Designing an antibody Fv against very short patch repair endonuclease

The target is very short patch repair endonuclease from Pseudomonadota: MVDIVTPDVRSRMMAAIGGTNTRPEIALRKTLHARGVRFRLHRKDLPGSPDLVFPRYRAVAFVHGCFWHRHLGCRYATTPSTRPEFWQAKFDANVARDYRAIEDLGRMGWRVAIVWECAIRSRLPEIARDLVAWLAAESEPGHPDTIDLGQG

The starting Fv, with heavy and light chains each numbered sequentially: VH: EVQLQQSGPGLVKPSQTLSLTCAISGDSLRRLLYGWNWIRQSPSRGLEWLGRTALQFYWKNDYAVSVKSRITINPDTSKNQFSLQLNSVTPEDTAVYYCARAYIHYPSEDKHVYIDVWGQGTMVTVSS VL: QAVVTQPASVSGSPGQSITISCTGTSSDVGDFDSVSWYQQHPGKAPKLIIYEVSKRPSGISYRFSGSKSGNTASLTISGLQAEDEANYYCSSGANIVSFGGGTKVTVL

Computed backbone of the complex, before any changes:
């Protein structure tokens, strides 16, 4: 029986693992909405289940938590000290899966942006501006139009 | 249309550092699934891949074993450019140097790479 | 890492077809569709003409085709024309890019 962690602890654990509806993700959505950008949320029928979908631009965005998606050089991309080989294999698989989803989306004609939660926390106005500019830019035919927003 | 524009000196003295820059227009250095490469060509060696920098959730550099101890490739996202530095050059480093964009395909956890855009080339002569 | 091997030269008459081979190992050629072909005229940068063994970029003539059998990839130029006289390089793109030694095509 038990071993039910408190609801609050379980909720925080599930949110971190799922990577949806986080405070940075919500803040980005509000900023985009204020700028008049239309989008849909959480399309699970697309590869990788993008957090934001922009049908007008044939584009999607992933809001990546730095721990699970391994934002190298970021203070939030820590590695647990126990079982380091287990965690490294798990992180490597996550990164490969993310790249395959990006490539699959590109083959379906979607443009893909990655937006890092650490960048949203520190530079939201700039991230939103860059995302809007990228949405408006022309894409190169024949190859996926993909970008990582928040690398500096 | 994506274009790569190279710049840098064409003459370098032995033991000095060869430095070249590649400016990207019509694309972004931050574009995922692409890598930014340096390749050189000489009559004696043909086409020789030297190395690559790529943004794959982090900046990852890969260098050819033959130059690994002497080469650095640096991205500069603010200028949308990337550079080559090759230290301690000798006359055997005389070649035409190209920057190039490569597409990186992930059919599995391994990756497959091909070059789809080439810069114009810079002849670099290493001579005293 | 294994190097792909090409013939040093191939020649043909206008209107004929020629084929250039590119041989490597199973890991460089046979197991994966990772071979690409580049055309280089004197004094010019190379240009991609075939990728992923058989695919043509936009703007490349249908006279250029690629195929693979076992550990050997092939570039075929049909309807040979004077402007096809150039050097042709294959490459294996398994993780890094490894170029063949190049093939000089002469149009007789």
């Amino acid at each position: 029986m038990v071993d039910i962690v408190t609801p609050d602890v379980r909720s925080r654990m599930m949110a971190a693992i799922g990577g949806t509806n986080t405070r940075p993700e919500i803040a980005l959505r509000k900023t985009l909405h204020a700028r008049g950008v239309r989008f849909r949320l959480h399309r699970k029928d697309l590869p990788g289940s993008p957090d934001l979908v922009f049908p007008r631009y044939r584009a999607v965005a992933f809001v990546h938590g730095c721990f699970w998606h391994r934002h190298l050089g970021c203070r939030y991309a820590t590695t647990p000290s126990t079982r380091p080989e287990f965690w490294q294999a798990k992180f490597d698989a996550n990164v490969a899966r993310d790249y395959r989803a990006i490539e699959d989306l590109g083959r379906m004609g979607w443009r893909v942006a990655i937006v890092w939660e650490c960048a949203i926390r520190s530079r939201l106005p700039e991230i939103a501006r860059d995302l809007v500019a990228w949405l408006a830019a022309e894409s190169e035919p024949g190859h996926p139009d993909t970008i990582d927003l928040g690398q500096g | 249309e994506v274009q790569l524009q190279q710049s840098g000196p064409g003459l370098v003295k032995p033991s000095q550092t060869l430095s070249l820059t590649c400016a990207i227009s019509g694309d972004s250095l931050r574009r995922l699934l692409y890598g930014w490469n340096w390749i050189r060509q000489s009559p004696s060696r043909g086409l020789e891949w030297l190395g690559r920098t790529a943004l794959q959730f982090y900046w990852k550099n890969d260098y050819a074993v033959s130059v690994k101890s002497r080469i650095t490739i640096n991205p500069d996202t603010s200028k949308n450019q990337f550079s080559l530095q090759l230290n301690s050059v000798t006359p055997e480093d005389t070649a035409v140097y190209y920057c190039a964009r490569a597409y990186i395909h992930y059919p599995s956890e391994d990756k497959h790479v091909y070059i789809d855009v080439w810069g114009q080339g810079t002849m670099v002569t290493v001579s005293s | 890492q294994a190097v792909v091997t090409q013939p040093a030269s191939v020649s043909g008459s206008p209107g004929q077809s020629i084929t250039i081979s590119c041989t490597g190992t199973s890991s460089d050629v046979g197991d994966f569709d990772s071979v690409s072909w580049y055309q280089q005229h004197p004094g010019k940068a190379p240009k991609l003409i075939i990728y992923e063994v058989s695919k043509r970029p936009s703007g490349i003539s249908y006279r250029f085709s690629g195929s693979k059998s076992g550990n050997t990839a092939s570039l075929t130029i049909s309807g040979l024309q004077a402007e096809d006289e150039a050097n042709y390089y294959c490459s294996s793109g398994a993780n890094i890019v490894s170029f063949g030694g190049g093939t000089k095509v002469t149009v007789l």

All structures and binding effects here are model predictions rather than measurements, so experiments might show something different.

1. Heavy L32H/F57H/H105Y — predicted call: worse. The swaps put histidines in place of hydrophobic residues in CDR-H1 and CDR-H2, and a tyrosine in place of a histidine in CDR-H3. Neither this candidate nor the starting design settles into a reliable position on the target, so contacts cannot explain the difference. The starting design remains the best design so far.

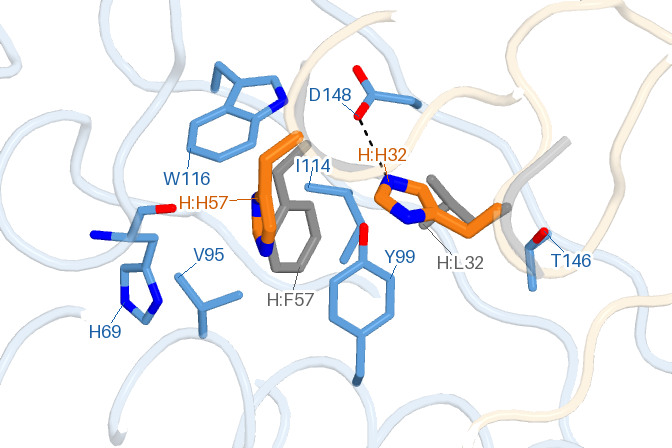
Heavy F57H and L32H near target V95, Y99, W116 and T146, with old side chains in gray, new ones in orange and target residues in blue. Throughout, dashed lines are the polar contacts of just the one model drawn; some don't hold up in repeat predictions, and the text doesn't count them.

2. In the model, heavy F57Y renders the binder stickier toward the target. The swap adds just a hydroxyl to a CDR-H2 ring, yet the complex now has a defined arrangement. Heavy Y57 lies against target H64, H69, V95, D98, Y99, I114 and W116, and its side chain hydrogen-bonds to H64 and D98. Its backbone bonds to target Y99 and to the backbone of L72. Tyrosine probably suits this partly oily, partly polar site because it offers both a broad ring and a polar tip, which phenylalanine lacks. The swap is carried forward.

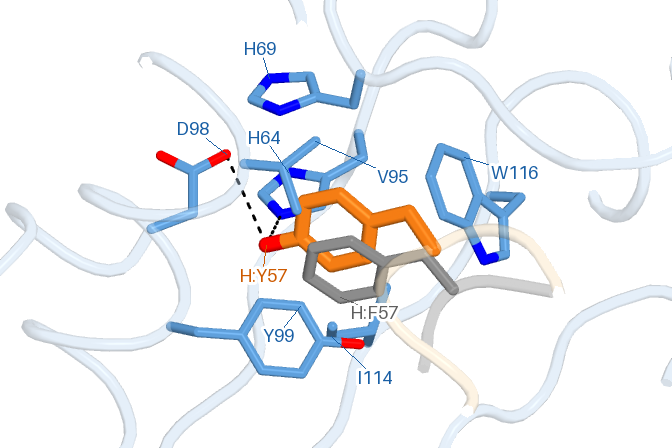
Heavy F57Y among target H64, H69, V95, D98, Y99, I114 and W116.

3. Following heavy G26F/L32M/E109W, the binder is predicted to bind the target much more weakly. In the best design so far, heavy L32 rests on target Y99, I114 and T146 and makes a backbone hydrogen bond to T146. Heavy G26 only grazes target E140, and heavy E109, in CDR-H3, touches target A93. The candidate has no dependable docking position. Added bulk at the margins or a more flexible chain at heavy 32 could be responsible, but the effects cannot be separated. None of the swaps is kept.

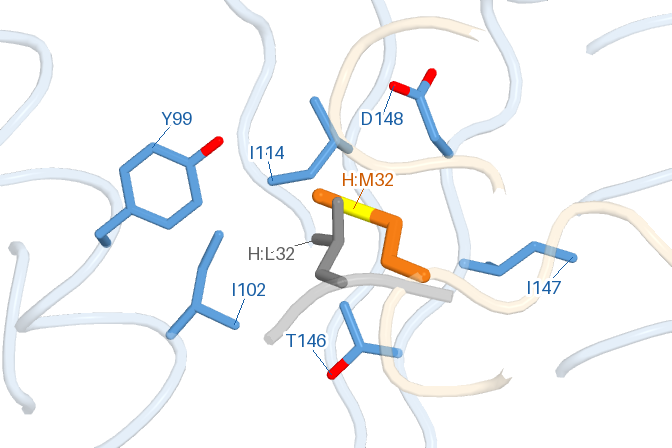
Heavy L32M beside target Y99, I102, I114 and T146 to D148.

4. Were the binder to take on heavy L32F/L55V/Y57E, the expected result would be a large loss of binding. The model can no longer place it with confidence. Beforehand, heavy L32 sits against target Y99, I114 and T146, while heavy L55 in CDR-H2 touches target D148 and bonds through its backbone to Y99. Y57E is a natural suspect, since it removes a well-surrounded ring and would bring a negative charge near target D98, though the other swaps may contribute. The F57Y design stays in place.

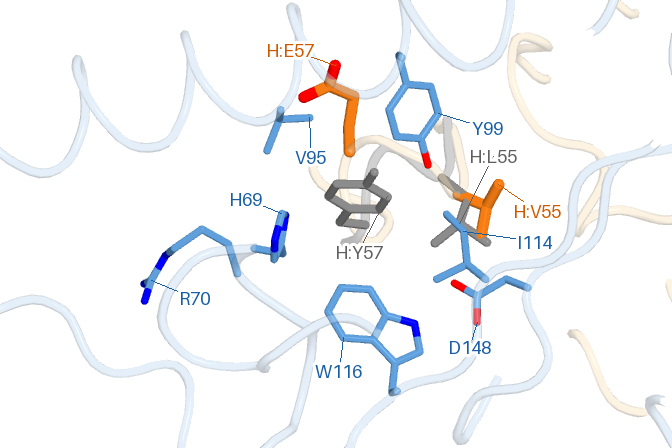
Heavy Y57E and L55V, laid onto the earlier design's pose, near target H69, V95, Y99, W116 and D148.

5. Checked in silico, heavy R30Y/W59L/P107Y looks like a major downgrade. Before the swaps, heavy R30 in CDR-H1 hydrogen-bonds to the backbone of target D148, heavy W59 leans on target L72, and heavy P107 just brushes target R100. Afterward no trustworthy complex emerges. Losing the arginine's long reach, shrinking the tryptophan or freeing a loop from proline's constraint could each matter. The candidate is dropped.

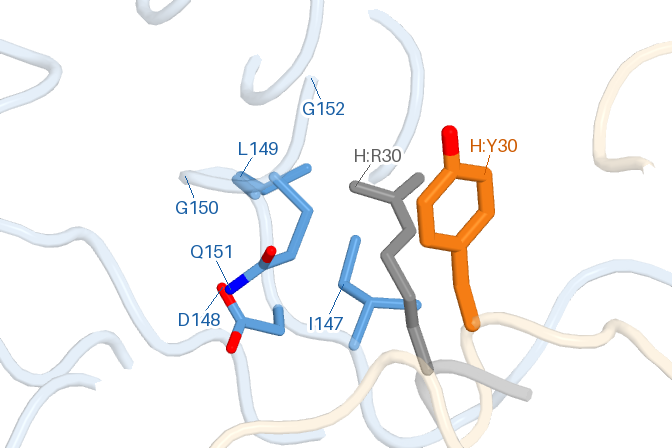
Heavy R30Y beside the target stretch from I147 to G152.

6. Heavy L55H/Q56R/P107W — computed call: far worse. Heavy L55 and Q56 lead up to Y57 in CDR-H2, with L55 against target D148 and Q56 against target Y99, while heavy P107 hardly reaches the target. The candidate's placement is too uncertain to give new contacts. Changing the neighbors of heavy Y57 may disturb how the loop presents it, or the bulky CDR-H3 swap may be at fault. The best design so far is unchanged.

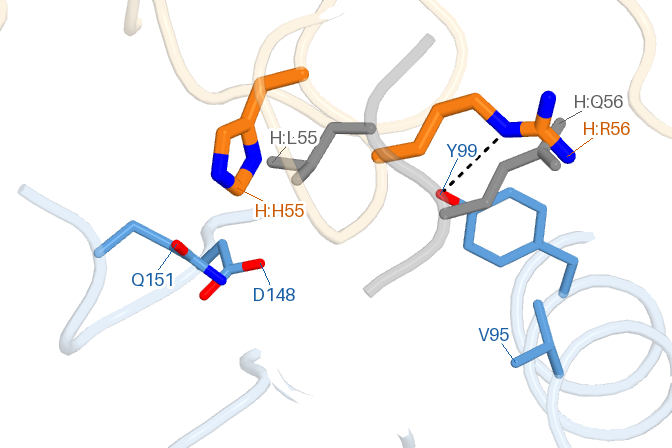
Heavy L55H and Q56R near target V95, Y99, D148 and Q151.

7. As modelled, heavy L32I makes the binder stickier toward the target. Isoleucine keeps leucine's contacts with target Y99, I114 and T146, and adds packing on I102 and a backbone-to-backbone hydrogen bond with T146. It branches closer to the main chain than leucine does and favors an extended backbone, which plausibly helps it pair with the target strand here. Elsewhere, heavy R31 gains a salt bridge to target D145, while heavy Y57, Y58 and W59 give up contacts with target R70 and L72. The swap joins F57Y in the best design so far.

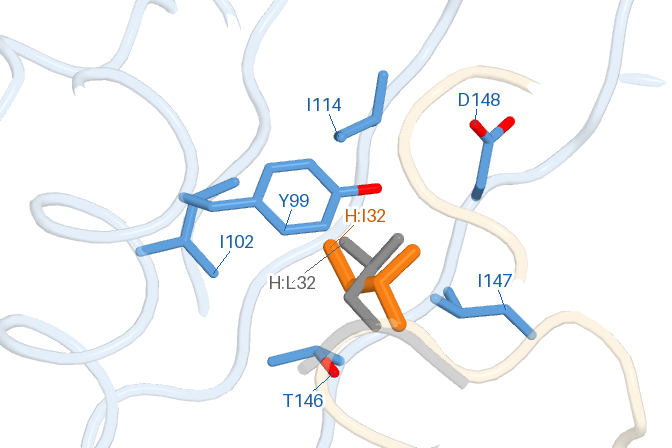
Heavy L32I with target Y99, I102, I114 and T146 to D148.

8. After heavy Q56E/K60R/E109D, the binder is expected to hold the target more strongly. Heavy K60 has no consistent partner, whereas R60 forms a salt bridge with target D92, perhaps because arginine reaches farther and spreads its charge over a wider group. Heavy E56 keeps the contact with target Y99 and adds V95. Heavy D109 rests on target A93, which E109 by now only skims. The bridge from heavy R31 to target D145 disappears. The new salt bridge is an appealing explanation, but no swap is tested alone, and all three go forward.

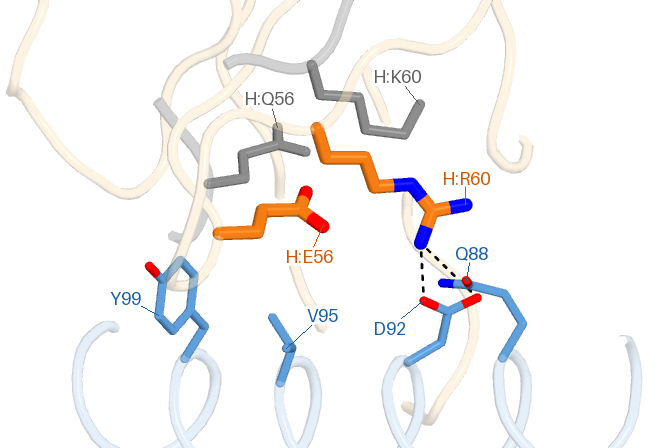
Heavy Q56E and K60R near target Q88, D92, V95 and Y99.

9. If the binder took on heavy Y58S/Y103F/Y106A, the predicted result would be a steep loss of binding. Each tyrosine has a role in the best design so far. Heavy Y58 covers target L72 and F91. In CDR-H3, heavy Y103 hydrogen-bonds to target E103 and touches P144, while heavy Y106 lies along target A96, Y99 and R100. The swaps remove two rings and the hydroxyl of the third, and the candidate finds no reliable fit, probably because too much contact goes at once. The tyrosines stay.

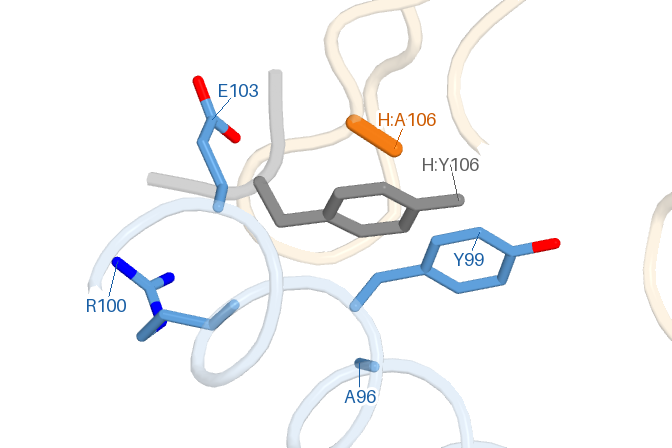
Heavy Y106A beside target A96, Y99, R100 and E103.

10. Screened in silico, heavy G26N/E56D/H105Q looks like a severe downgrade. Heavy G26 has no lasting contact to lose, but heavy E56 rests on target V95 and Y99, and heavy H105 both packs against and hydrogen-bonds to target E103. The model gives no clear arrangement for the candidate. Aspartate may be too short at heavy 56, glutamine may be a poor stand-in for the histidine ring, or the glycine may matter for loop shape. These swaps are set aside.

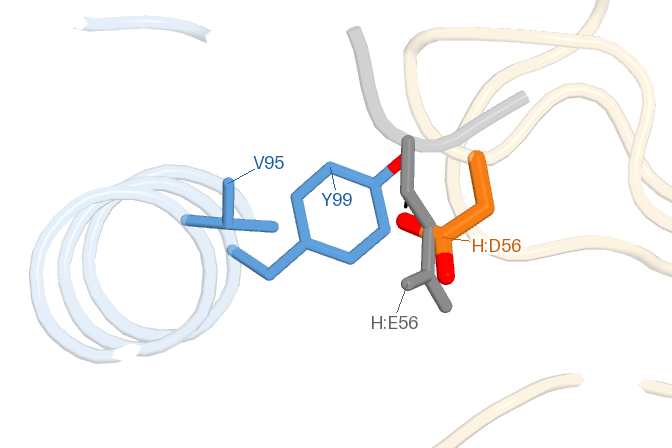
Heavy E56D next to target V95 and Y99.

11. Heavy I32Y/L55F/Y58K — modelled call: much worse. Heavy Y32 gains a hydrogen bond to target D148 but loses isoleucine's packing on I102 and its backbone bond to T146. Heavy F55 touches target L72 instead of D148, and heavy K58 keeps target L72 but loses F91. Heavy R30 also loses its backbone pairing with target D148. New bonds appear, including heavy Y57 to target H64 and a salt bridge from light E52 to target R107, but they apparently do not compensate. One reading is that the larger rings unsettle CDR-H1 along the target strand. The candidate is not adopted.

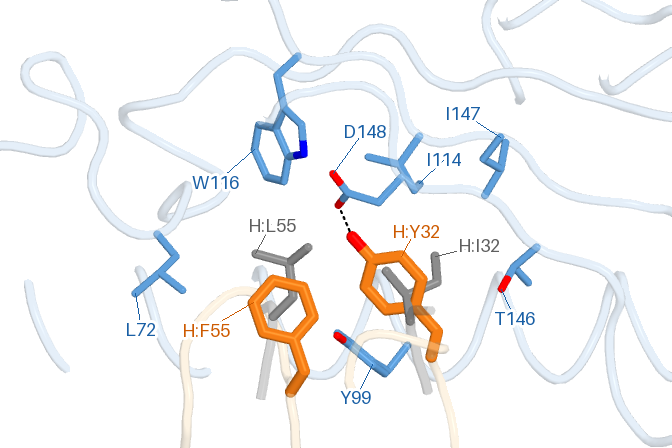
Heavy I32Y and L55F near target L72, Y99, I114, W116 and T146 to D148.

12. In the prediction, heavy Y103I leaves the binder far less sticky toward the target. The tyrosine packs against target E103 and P144 and hydrogen-bonds to E103, whereas isoleucine only grazes H143 and P144. Heavy L33 also loses target I102, and heavy D109 loses A93. Heavy R30 gains a salt bridge to target D130 and heavy Y34 meets P144, without rescuing the result. This lone swap suggests that the position needs reach and a hydrogen-bond donor for the target's glutamate. Heavy Y103 is retained.

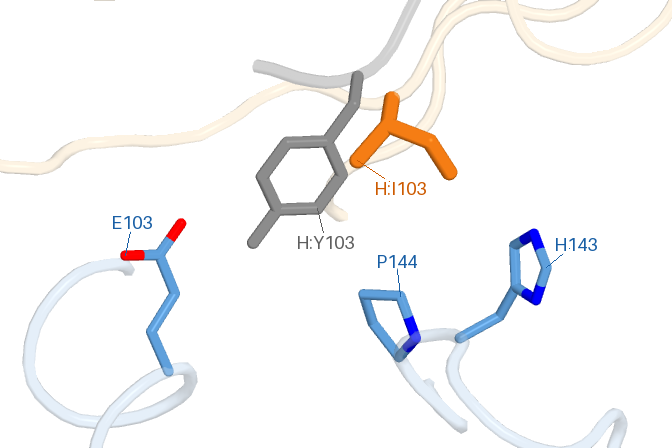
Heavy Y103I near target E103, H143 and P144.

13. Following heavy Y57L, the binder is computed to bind much more weakly. Leucine still touches target V95, Y99 and W116, picks up H69 and keeps the backbone bond to Y99. However, it loses tyrosine's packing on target H64, W68 and D98, the hydrogen bond to D98 and a backbone bond to Q151. Together with the gain from F57Y, this suggests that hydrophobic bulk is not enough and that the site favors a ring carrying a hydroxyl. Heavy Y57 stays.

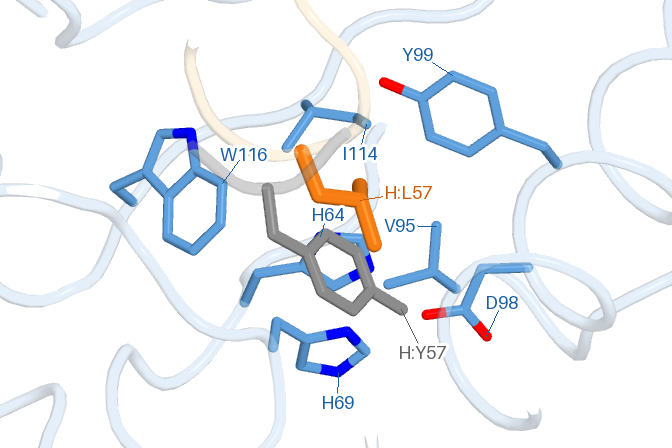
Heavy Y57L among target H64, H69, V95, D98, Y99, I114 and W116.

14. Were the binder to take on heavy I32V/Y34F/D109S, the predicted result would be an improvement in binding. Valine, branched like isoleucine but smaller, gives up target I114, keeps Y99, I102, T146 and D148, and restores the backbone-to-backbone bond with T146. Heavy F34 loses tyrosine's faint touch on target H143 and P144, and heavy S109 leaves target A93. Meanwhile heavy Y57 gains a hydrogen bond to the backbone of target N94. Trimming these side chains may let the central contacts seat better, although no single swap can take the credit. All three are kept.

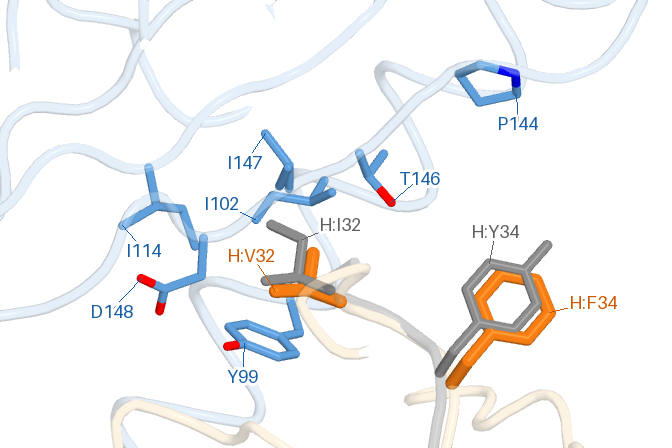
Heavy I32V and Y34F near target Y99, I102, I114, P144 and T146 to D148.

This last candidate is the best overall. It differs from the start by heavy L32V/Y34F/Q56E/F57Y/K60R/E109S and is predicted to bind far better, although its modelled interface is only moderately certain.

The final sequence: VH: EVQLQQSGPGLVKPSQTLSLTCAISGDSLRRVLFGWNWIRQSPSRGLEWLGRTALEYYWRNDYAVSVKSRITINPDTSKNQFSLQLNSVTPEDTAVYYCARAYIHYPSSDKHVYIDVWGQGTMVTVSS VL: QAVVTQPASVSGSPGQSITISCTGTSSDVGDFDSVSWYQQHPGKAPKLIIYEVSKRPSGISYRFSGSKSGNTASLTISGLQAEDEANYYCSSGANIVSFGGGTKVTVL

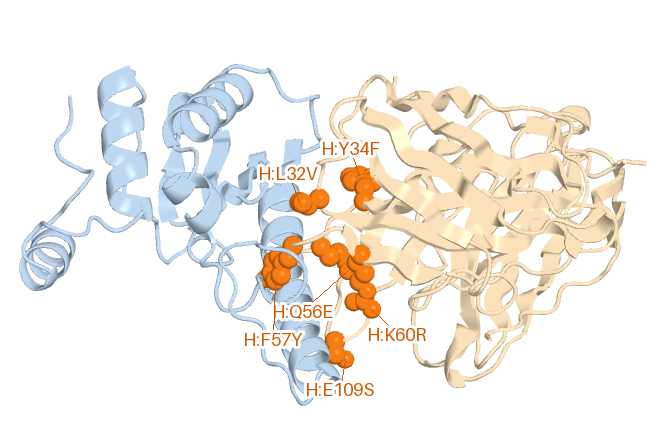
The whole final complex, with the target in pale blue, the binder in pale orange and side chains that differ from the start as orange spheres.

The predictions favor a binder whose heavy-chain loops cover the target helix around V95, D98, Y99 and E103 and the strand from T146 to D148. The clearest preferences are tyrosine at heavy 57, enclosed by residues including target H64, V95, Y99 and W116 and bonded to D98, and tyrosine at heavy 103, bonded to target E103. At heavy 32 they favor a compact, branched hydrophobic residue, isoleucine or valine, that packs on target Y99 and I102 while its backbone bonds to T146.

Supporting positions are less certain because they are never changed alone. The favored design has arginines at heavy 30 and 60 facing target D148 and D92, glutamate at heavy 56 on target V95, histidine at heavy 105 on target E103, and tyrosines at heavy 58 and 106 on target L72 and the helix. The predictions argue most directly against aliphatic replacements for heavy Y57 and Y103. More tentatively, they disfavor rings at heavy 32 and 55 and added bulk at peripheral heavy positions 26, 107 and 109.